# An antibody Fv against DinB

The target was the damage-inducible protein DinB from Sphingobacteriaceae, possibly just one domain of it. The antibody's site lay mostly on helices and mixed exposed hydrophobic side chains with charged ones.

Target sequence: MKAFFKEALVYNHDTNQQFARLLTENQGLERAHELFGHILSAHHIWNARLQAVTPQFAVWQNVSAGDYAVVDKENYGASISILDNVDLEAIIAYKTTKGDAFKNRVRDVLFHVINHSTYHRAQIASEFKRAGLGVPASDWIMYKRNLKG

Starting design: VH: EVQLQESGPSLVKPSQTLSLTCSVTGDSTKFALLSWIRKFPGNKLEYMGYIALDGRKVYHPSLKSRISITRDTSKNQYYLQLNSVTTEDTATYYCARYPFDYWGQGTSVTVSS VL: DIVLTQSPATLSVTPGDSVSLSCRASQSVLHFLHWYQQKSHESPRLLIKYGKIRTSGIPSRFSGSGSGTDFTLSINSVETEDFGMYFCQQDFDLTDTFGGGTKLEIK

This is the structural model for those sequences.
């Protein structure tokens, strides 16, 4: 199971780097930038919850397009480190920003990061389409097909 | 414009600790993955490690037992410590910022009796 | 560790020649492969990122190709300012690695 999550995290990282470049080239797509900032911030928050740590850096106050690639790289590195060191069946407890308490398995949180990112990237692709811009297909099976090239 | 500058001793005796500082100046982003890289005599480059924005450290496995990378964000400085040096650690030491479009000038360090 | 093997180790050419430098990875790095130039007494300079994307300010005579395990840096019509060391680097893994370098020198 860890090998599959590693492959999925690689997919998420590679695809986010592609979107970071596309968004940097298209600064006027305000909603797309909001969605991508949310992808990056949510991933960081989930990594912090999985590690039981508080973010030490003000990076989460605002993510500008110039920082997308670096923040994604950091998120990816943290997730790989977590994956190497945790029991996927372990339960973590956390509180939302509203103070509500929840518990989830580590594996469900890792899957949520990938699923949540894919969900919002689809919304970003819709923003590109509305603006008359092309965006490559980036869902899992299309990604796996392109790896063979 | 971002500028990186390495500083520290040019000569260190075997078995001592090498300590270097990277000072970052200019129009920098809040987000940096600052790495240490060294170039040996013979023009080989070795990636040594980095400190992430969240303070997480990633070290080359061959150095993991002797390397420490730290930072002081209030001074915008990053530090390299390499313990128990040998003559094999003689190199030019660089700091660089991911995606490695910004490099310091390098500082030459000789490990010799 | 992902090992990057560069070939040839040394390439002696006359200005105006076109050349190709090879970088081979011990396992796939997808497109996370970057090329640097380092001249004597200078810091490395990023030329090509992600296998094929030229960095701003890099002359069009430099180009990159390949993905996965086999990558090529091409210099079309070498100029005297191009002599020096060329390195590939991967950041697919958390621990980056560099290739052993190719020295481009005047014949």
């Amino acid at each position: 199971m860890k090998a599959f999550f590693k492959e999925a995290l690689v997919y998420n990282h590679d695809t986010n780097q592609q979107f970071a470049r596309l968004l940097t080239e298209n600064q006027g797509l305000e909603r797309a930038h909001e969605l991508f900032g949310h992808i990056l911030s949510a991933h960081h928050i989930w990594n912090a919850r999985l590690q039981a740590v508080t973010p030490q850096f003000a990076v989460w106050q605002n993510v500008s397009a110039g920082d997308y690639a670096v923040v994604d790289k950091e998120n990816y590195g943290a997730s790989i480190s977590i994956l190497d060191n945790v029991d996927l069946e372990a339960i973590i407890a956390y509180k939302t920003t509203k103070g509500d308490a929840f518990k989830n398995r580590v594996r469900d949180v890792l899957f949520h990061v990938i699923n949540h990112s894919t969900y919002h990237r689809a919304q970003i692709a819709s923003e590109f389409k509305r603006a008359g811009l092309g965006v490559p297909a980036s869902d899992w099976i299309m990604y796996k097909r392109n790896l063979k090239g | 414009e971002v500028q990186l500058q390495e500083s520290g001793p040019s000569l260190v005796k075997p078995s001592q600790t090498l300590s270097l500082t990277c000072s970052v100046t200019g129009d920098s982003t809040k987000f940096a993955l600052l790495s240490w890289i060294r170039k040996f005599p013979g023009n080989k480059l070795e990636y040594m490690g980095y400190i992430a924005l969240d303070g997480r450290k990633v070290y080359h496995p061959s150095l993991k037992s002797r390397i420490s990378i730290t930072r002081d964000t209030s001074k915008n400085q990053y530090y390299l410590q390499l313990n128990s040096v040998t003559t094999e650690d003689t190199a030019t030491y660089y700091c660089a910022r991911y995606p490695f479009d910004y490099w310091g000038q390098g500082t030459s360090v000789t490990v010799s009796s | 560790d992902i090992v990057l093997t560069q070939s040839p180790a040394t390439l002696s050419v006359t200005p105006g020649d076109s050349v190709s430098l090879s970088c081979r990875a011990s396992q796939s790095v997808l497109h996370f492969l970057h090329w640097y130039q380092q001249k004597s007494h200078e810091s490395p300079r990023l030329l090509i990122k992600y296998g094929k994307i030229r960095t701003s300010g890099i002359p069009s005579r430099f180009s990159g190709s390949g993905s996965g395990t086999d990558f090529t840096l091409s210099i079309n019509s070498v100029e005297t300012e191009d002599f020096g060391m060329y390195f590939c680097q991967q950041d697919f893994d958390l621990t980056d690695t560099f290739g052993g370098g190719t020295k481009l020198e005047i014949k």

All structures were computed, and changes in binding were judged by prediction rather than by experiment. Numbering runs sequentially along each chain, not by an antibody scheme. Antibody residues are marked HC (heavy chain) or LC (light chain), and unmarked residues belong to the target.

In the starting model, the HC covered the helix running from Asp67 to Ala78 and reached Phe57 in a neighbouring loop. The LC lay mainly against the helix carrying Val10, His13, Asp14 and Gln17. Each mutant was built on the current lead, initially the starting design, and compared with it.

## The hydrophobic patches and CDR-H2

The first mutant combined HC F31H with LC F92D, and predicted affinity decreased sharply. HC Phe31 in CDR-H1 had rested against Phe57, Asp67 and Val71, and LC Phe92 in CDR-L3 against Val10. The mutant could not be placed reliably on the target. Both changes put polar groups against hydrophobic surface, so either could have been responsible.

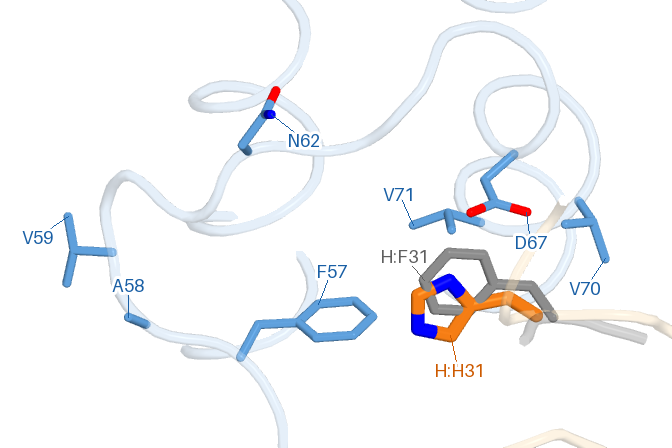
HC F31H near the target's Phe57, Asp67, Val70 and Val71, with the old side chain gray, the new one orange and target residues blue. Each close-up shows one of several predicted models, with close polar atoms joined by dashes; the discussion ignores those that don't recur across predictions.

HC T29Y with HC R56Y underperformed badly in silico. HC Thr29 had hydrogen-bonded to Asp67, while HC Arg56 in CDR-H2 had bonded to the backbone of Glu74 and lain across Gly77 and Ala78. No dependable model of the complex emerged. Tyrosine is much bulkier than threonine and lacks arginine's charge and flexibility, but the two effects could not be separated.

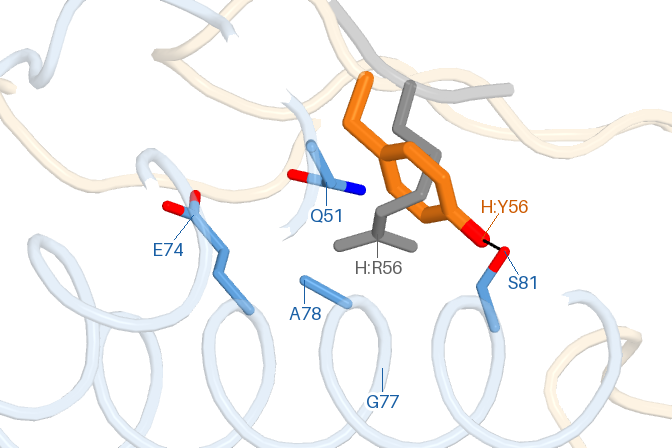
HC R56Y beside the target's Glu74, Gly77, Ala78 and Ser81.

Pairing HC R56N with LC L94F gave a far poorer predicted binder, again with an uncertain orientation. Asparagine may have been too short to span the helix as HC Arg56 did. Phenylalanine may also have crowded Gly77 and Ile80, where LC Leu94 had fitted.

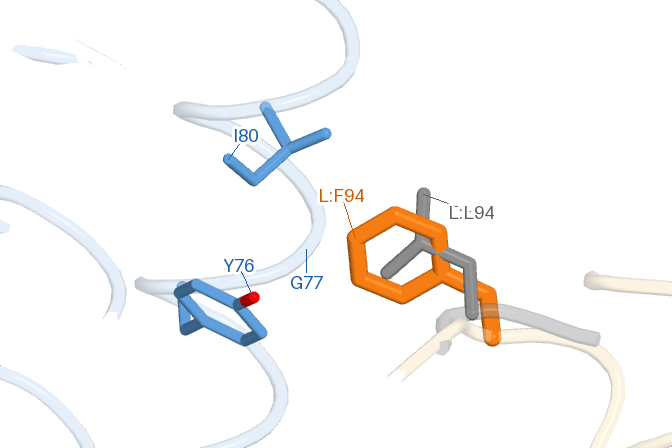
LC L94F beside the target's Tyr76, Gly77 and Ile80.

Predicted affinity fell steeply when HC L53I accompanied HC R56N. HC Leu53 had leaned on Glu74 and hydrogen-bonded to it through its own backbone, an arrangement that a β-branched isoleucine might disturb, although the model was too uncertain to tell. Every mutant lacking HC Arg56 had now fared badly, which suggested that it mattered, but each had carried a second change.

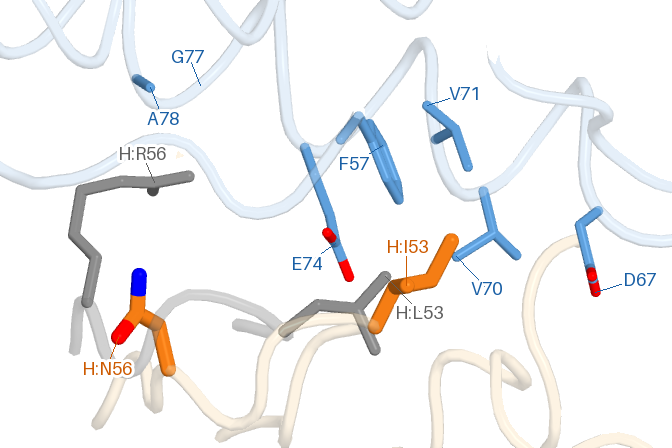
HC L53I and HC R56N with the target's Phe57, Val70, Val71, Glu74, Gly77 and Ala78.

## CDR-L1 at His13 and Asp14

The single change LC F32Q made a much poorer predicted binder. The ring of LC Phe32 had sat against His13 and Asp14, and with glutamine no convincing complex formed. Even these polar target residues seemed to be better served by a broad, flat surface than by a flexible amide.

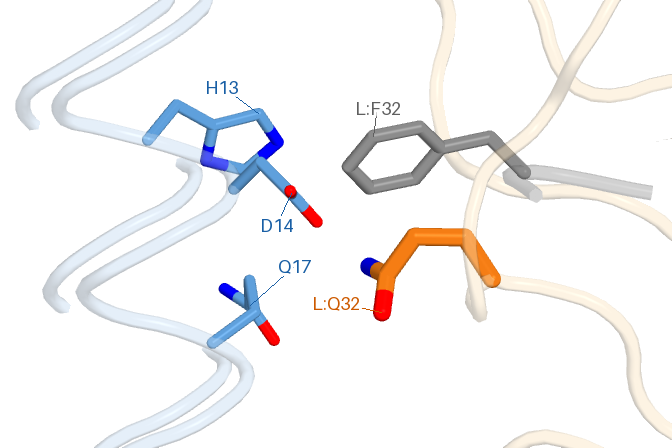
LC F32Q near the target's His13, Asp14 and Gln17.

## The helix face around Val70, Lys73 and Glu74

HC A52D underperformed by a wide margin in silico. HC Ala52 had only grazed Glu74, and the mutant had no reliable placement. Aspartate probably brought unwelcome bulk and negative charge close to that glutamate, which already had HC Asp54 nearby.

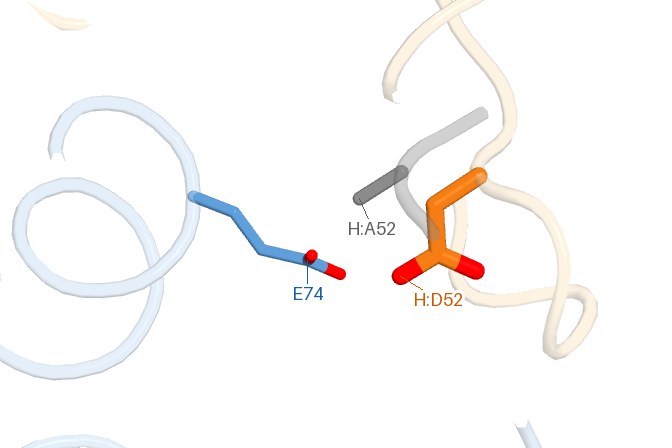
HC A52D, laid onto the earlier design's pose, beside the target's Glu74.

With HC L33R, predicted affinity decreased greatly. HC Leu33 had nestled against Val70 and Lys73, and its replacement left the docking uncertain. A long, positively charged side chain was presumably ill suited to a spot between a valine and a lysine.

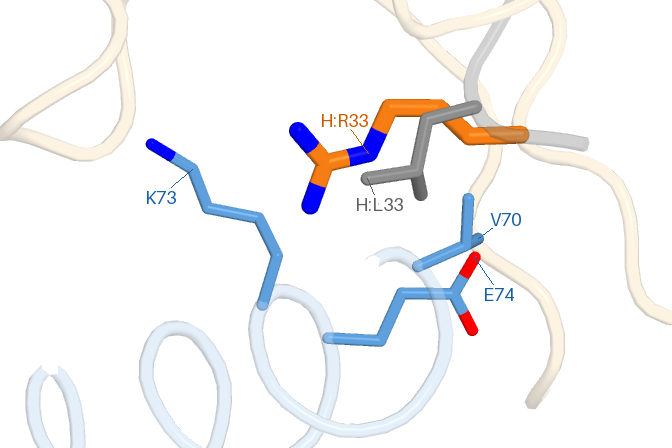
HC L33R with the target's Val70, Lys73 and Glu74.

HC Y98W together with LC D96E outperformed the starting design by a wide margin in silico. In CDR-H3, HC Trp98 kept the tyrosine's contacts with Val70 and Lys73 and extended to Ala69. In CDR-L3, LC Asp96 had scarcely reached Lys73, whereas the longer glutamate formed a salt bridge with it. Broader packing and charge pairing could both have helped, and neither change was tested alone. The gain came despite the loss of the hydrogen bonds from HC Thr29 to Asp67 and from HC Arg56 to the Glu74 backbone. This mutant became the current lead.

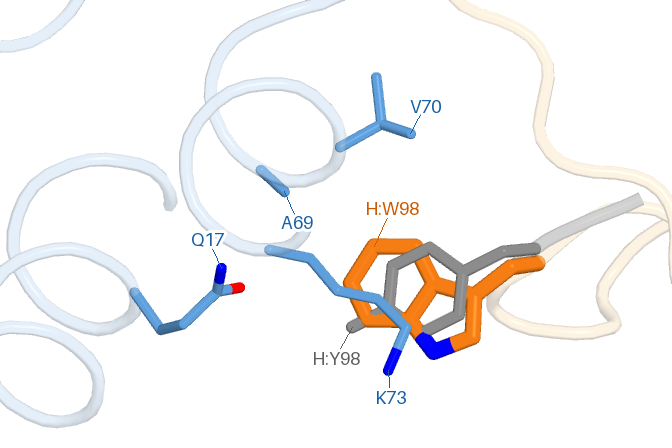
HC Y98W with the target's Gln17, Ala69, Val70 and Lys73.

LC L94Q left predicted affinity essentially unchanged and was not kept. The glutamine gave up the leucine's packing on Gly77 and Ile80 and only brushed Tyr76, so that packing appeared dispensable in this background.

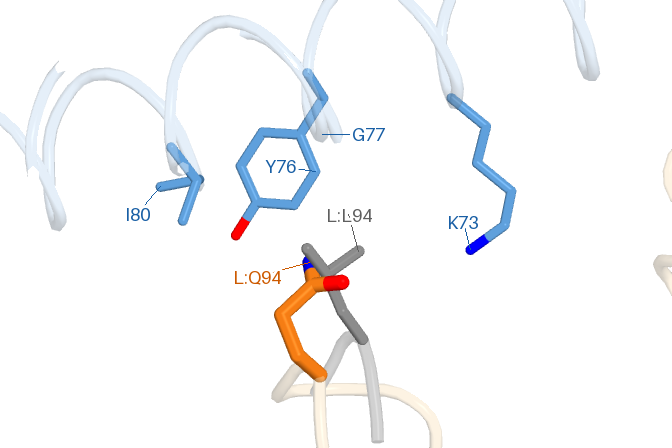
LC L94Q near the target's Lys73, Tyr76, Gly77 and Ile80.

HC Y50D was a far poorer predicted binder than the current lead. HC Tyr50 had made only glancing contact with Lys73 and Glu74, too little to explain why the mutant no longer docked convincingly. The ring may have supported neighbouring antibody side chains, or the aspartate may have repelled Glu74.

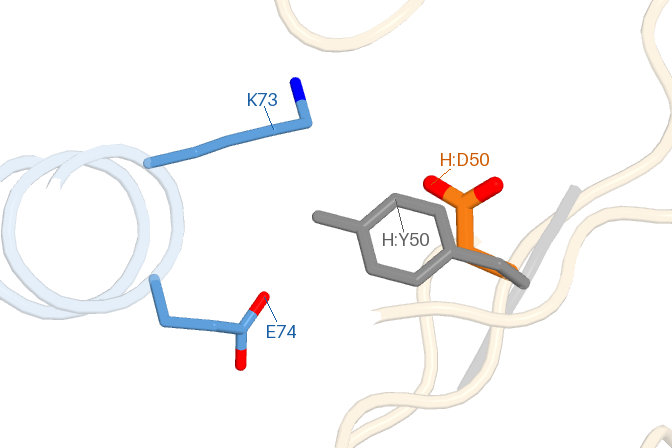
HC Y50D, laid onto the earlier design's pose, near the target's Lys73 and Glu74.

Predicted affinity increased with HC L53F. The leucine's backbone hydrogen bond to Glu74 disappeared, but the phenylalanine still packed against that residue and also reached Val71, probably covering more hydrophobic surface. HC Ala52 and HC Asp54 settled against Glu74 and HC Thr29 regained its bond to Asp67, while LC Leu30 slipped away from Leu147. The change was carried forward.

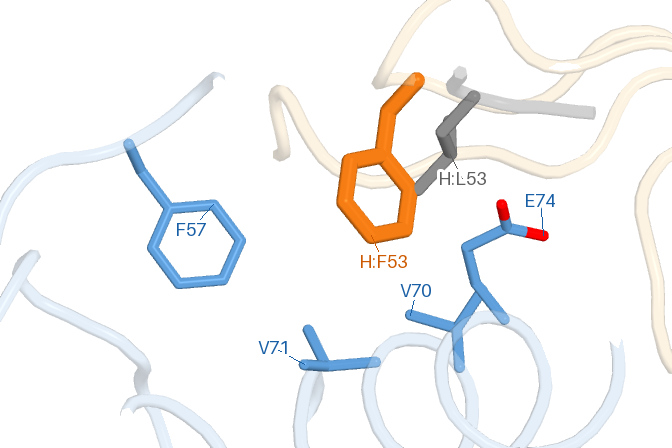
HC L53F with the target's Phe57, Val70, Val71 and Glu74.

## CDR-L2, CDR-H1 and the base of CDR-H3

LC I53Q performed about as well as the current lead in silico and was set aside. By this stage LC Ile53 in CDR-L2 only skimmed Arg21, and glutamine did the same, as might be expected at a peripheral position.

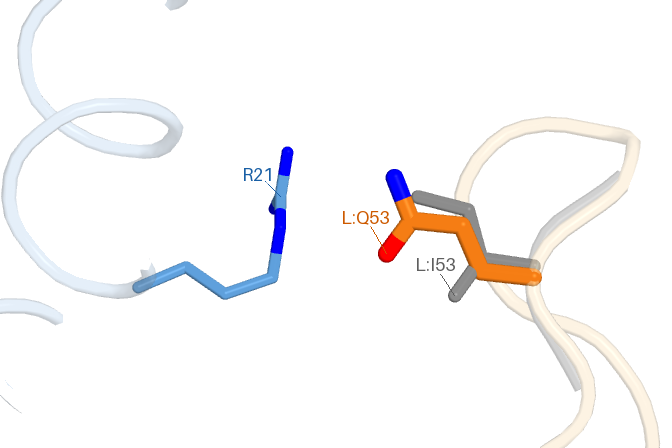
LC I53Q beside the target's Arg21.

The combination of HC T29V and HC F31Y was neither a better nor a poorer predicted binder. Valine, lacking a hydroxyl, lost the bond to Asp67 and made no lasting contact, while HC Tyr31 preserved the ring's packing on Phe57, Asp67 and Val71. LC His31 also let go of Asp14. These hydrogen bonds seemed inessential, unless the tyrosine compensated for them. Neither change was retained.

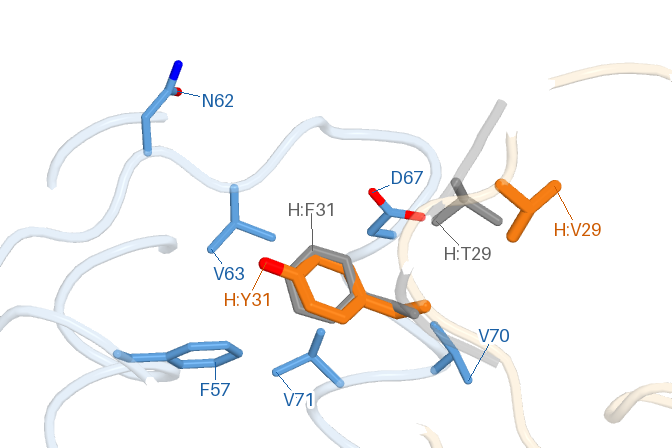
HC F31Y and HC T29V with the target's Phe57, Asn62, Val63, Asp67, Val70 and Val71.

Predicted affinity held steady with HC D101E. Neither acid at this CDR-H3 position made persistent contact with the target. Elsewhere, LC Tyr50 bonded to Gln17, LC Ile53 met Arg21 and the LC Asp91 backbone bonded to Lys73, but with no net benefit, and the current lead stood.

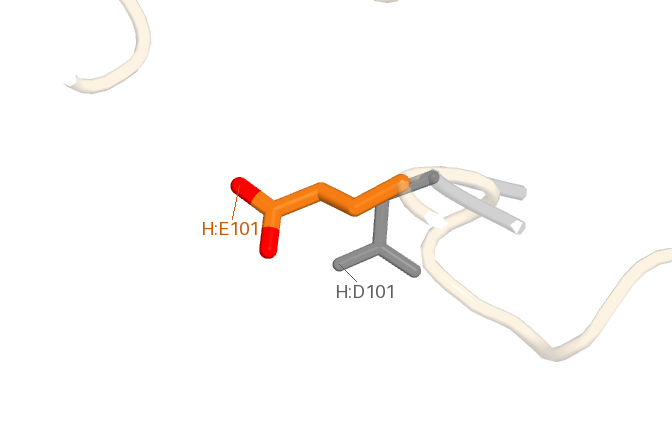
HC D101E, with no target residue close enough to be drawn.

## The tip of CDR-H2

HC D54T outperformed the current lead in silico and replaced it. HC Asp54 had held its negative charge close to Glu74. Threonine remained packed there but hydrogen-bonded to the glutamate, and its backbone bonded to Gln56 in the target loop. Exchanging repulsion for a hydrogen bond was the likely source of the gain.

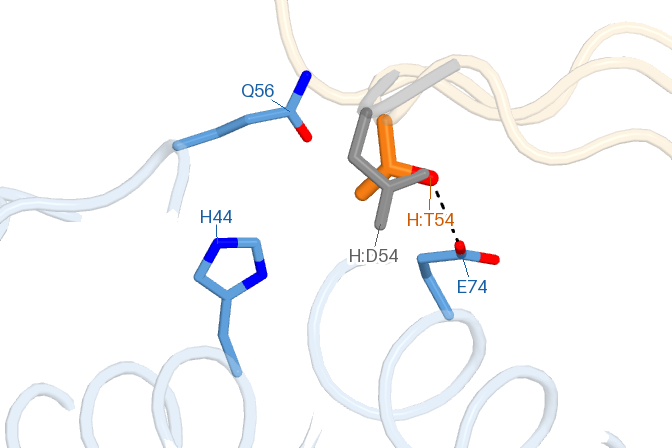
HC D54T with the target's His44, Gln56 and Glu74.

HC F53Y made no appreciable difference to predicted affinity and was not adopted. In the current lead, HC Phe53 now touched Phe57 and Val70 as well as Val71 and Glu74. Tyrosine kept only the latter pair, suggesting that a ring against Val71 and Glu74 was sufficient.

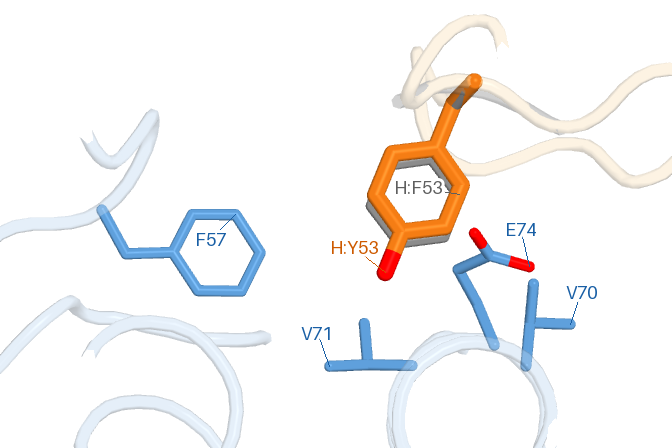
HC F53Y with the target's Phe57, Val70, Val71 and Glu74.

## What the DinB surface wants

The best design carried HC L53F, HC D54T, HC Y98W and LC D96E. It was a far better predicted binder than the starting design, and its interface was modelled with confidence.

Final design: VH: EVQLQESGPSLVKPSQTLSLTCSVTGDSTKFALLSWIRKFPGNKLEYMGYIAFTGRKVYHPSLKSRISITRDTSKNQYYLQLNSVTTEDTATYYCARWPFDYWGQGTSVTVSS VL: DIVLTQSPATLSVTPGDSVSLSCRASQSVLHFLHWYQQKSHESPRLLIKYGKIRTSGIPSRFSGSGSGTDFTLSINSVETEDFGMYFCQQDFDLTETFGGGTKLEIK

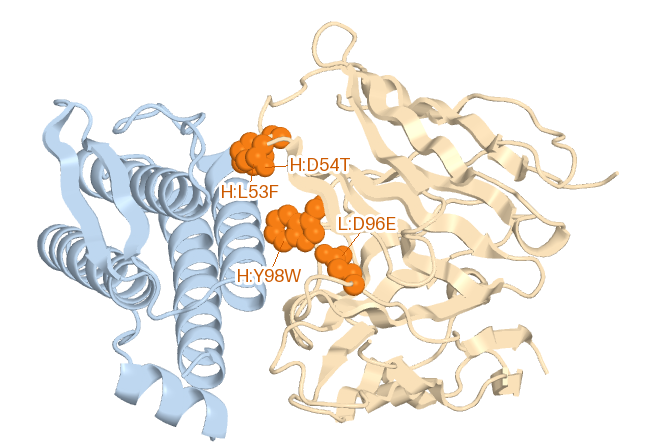
The final complex, with the target pale blue, the binder pale orange and side chains that differ from the start as orange spheres.

The predictions favored hydrophobic cover for Phe57 and the helix face from Ala69 to Glu74: phenylalanine or tyrosine at HC 31 and HC 53, leucine at HC 33, and tryptophan at HC 98, the last tested only alongside a glutamate at LC 96 that reached Lys73. Around Glu74 they favored a neutral hydrogen-bond donor at HC 54 and retention of HC Arg56, which formed a salt bridge with it in the final model. HC Tyr50 was worth keeping, as was LC Phe32 against His13 and Asp14 and, less certainly, LC Phe92 on Val10.

The predictions disfavored aspartate near Glu74 at HC 50, 52 or 54, arginine at HC 33 beside Lys73, and glutamine in place of the ring at LC 32. LC 53, LC 94 and HC 101 tolerated some variation but yielded no predicted gain.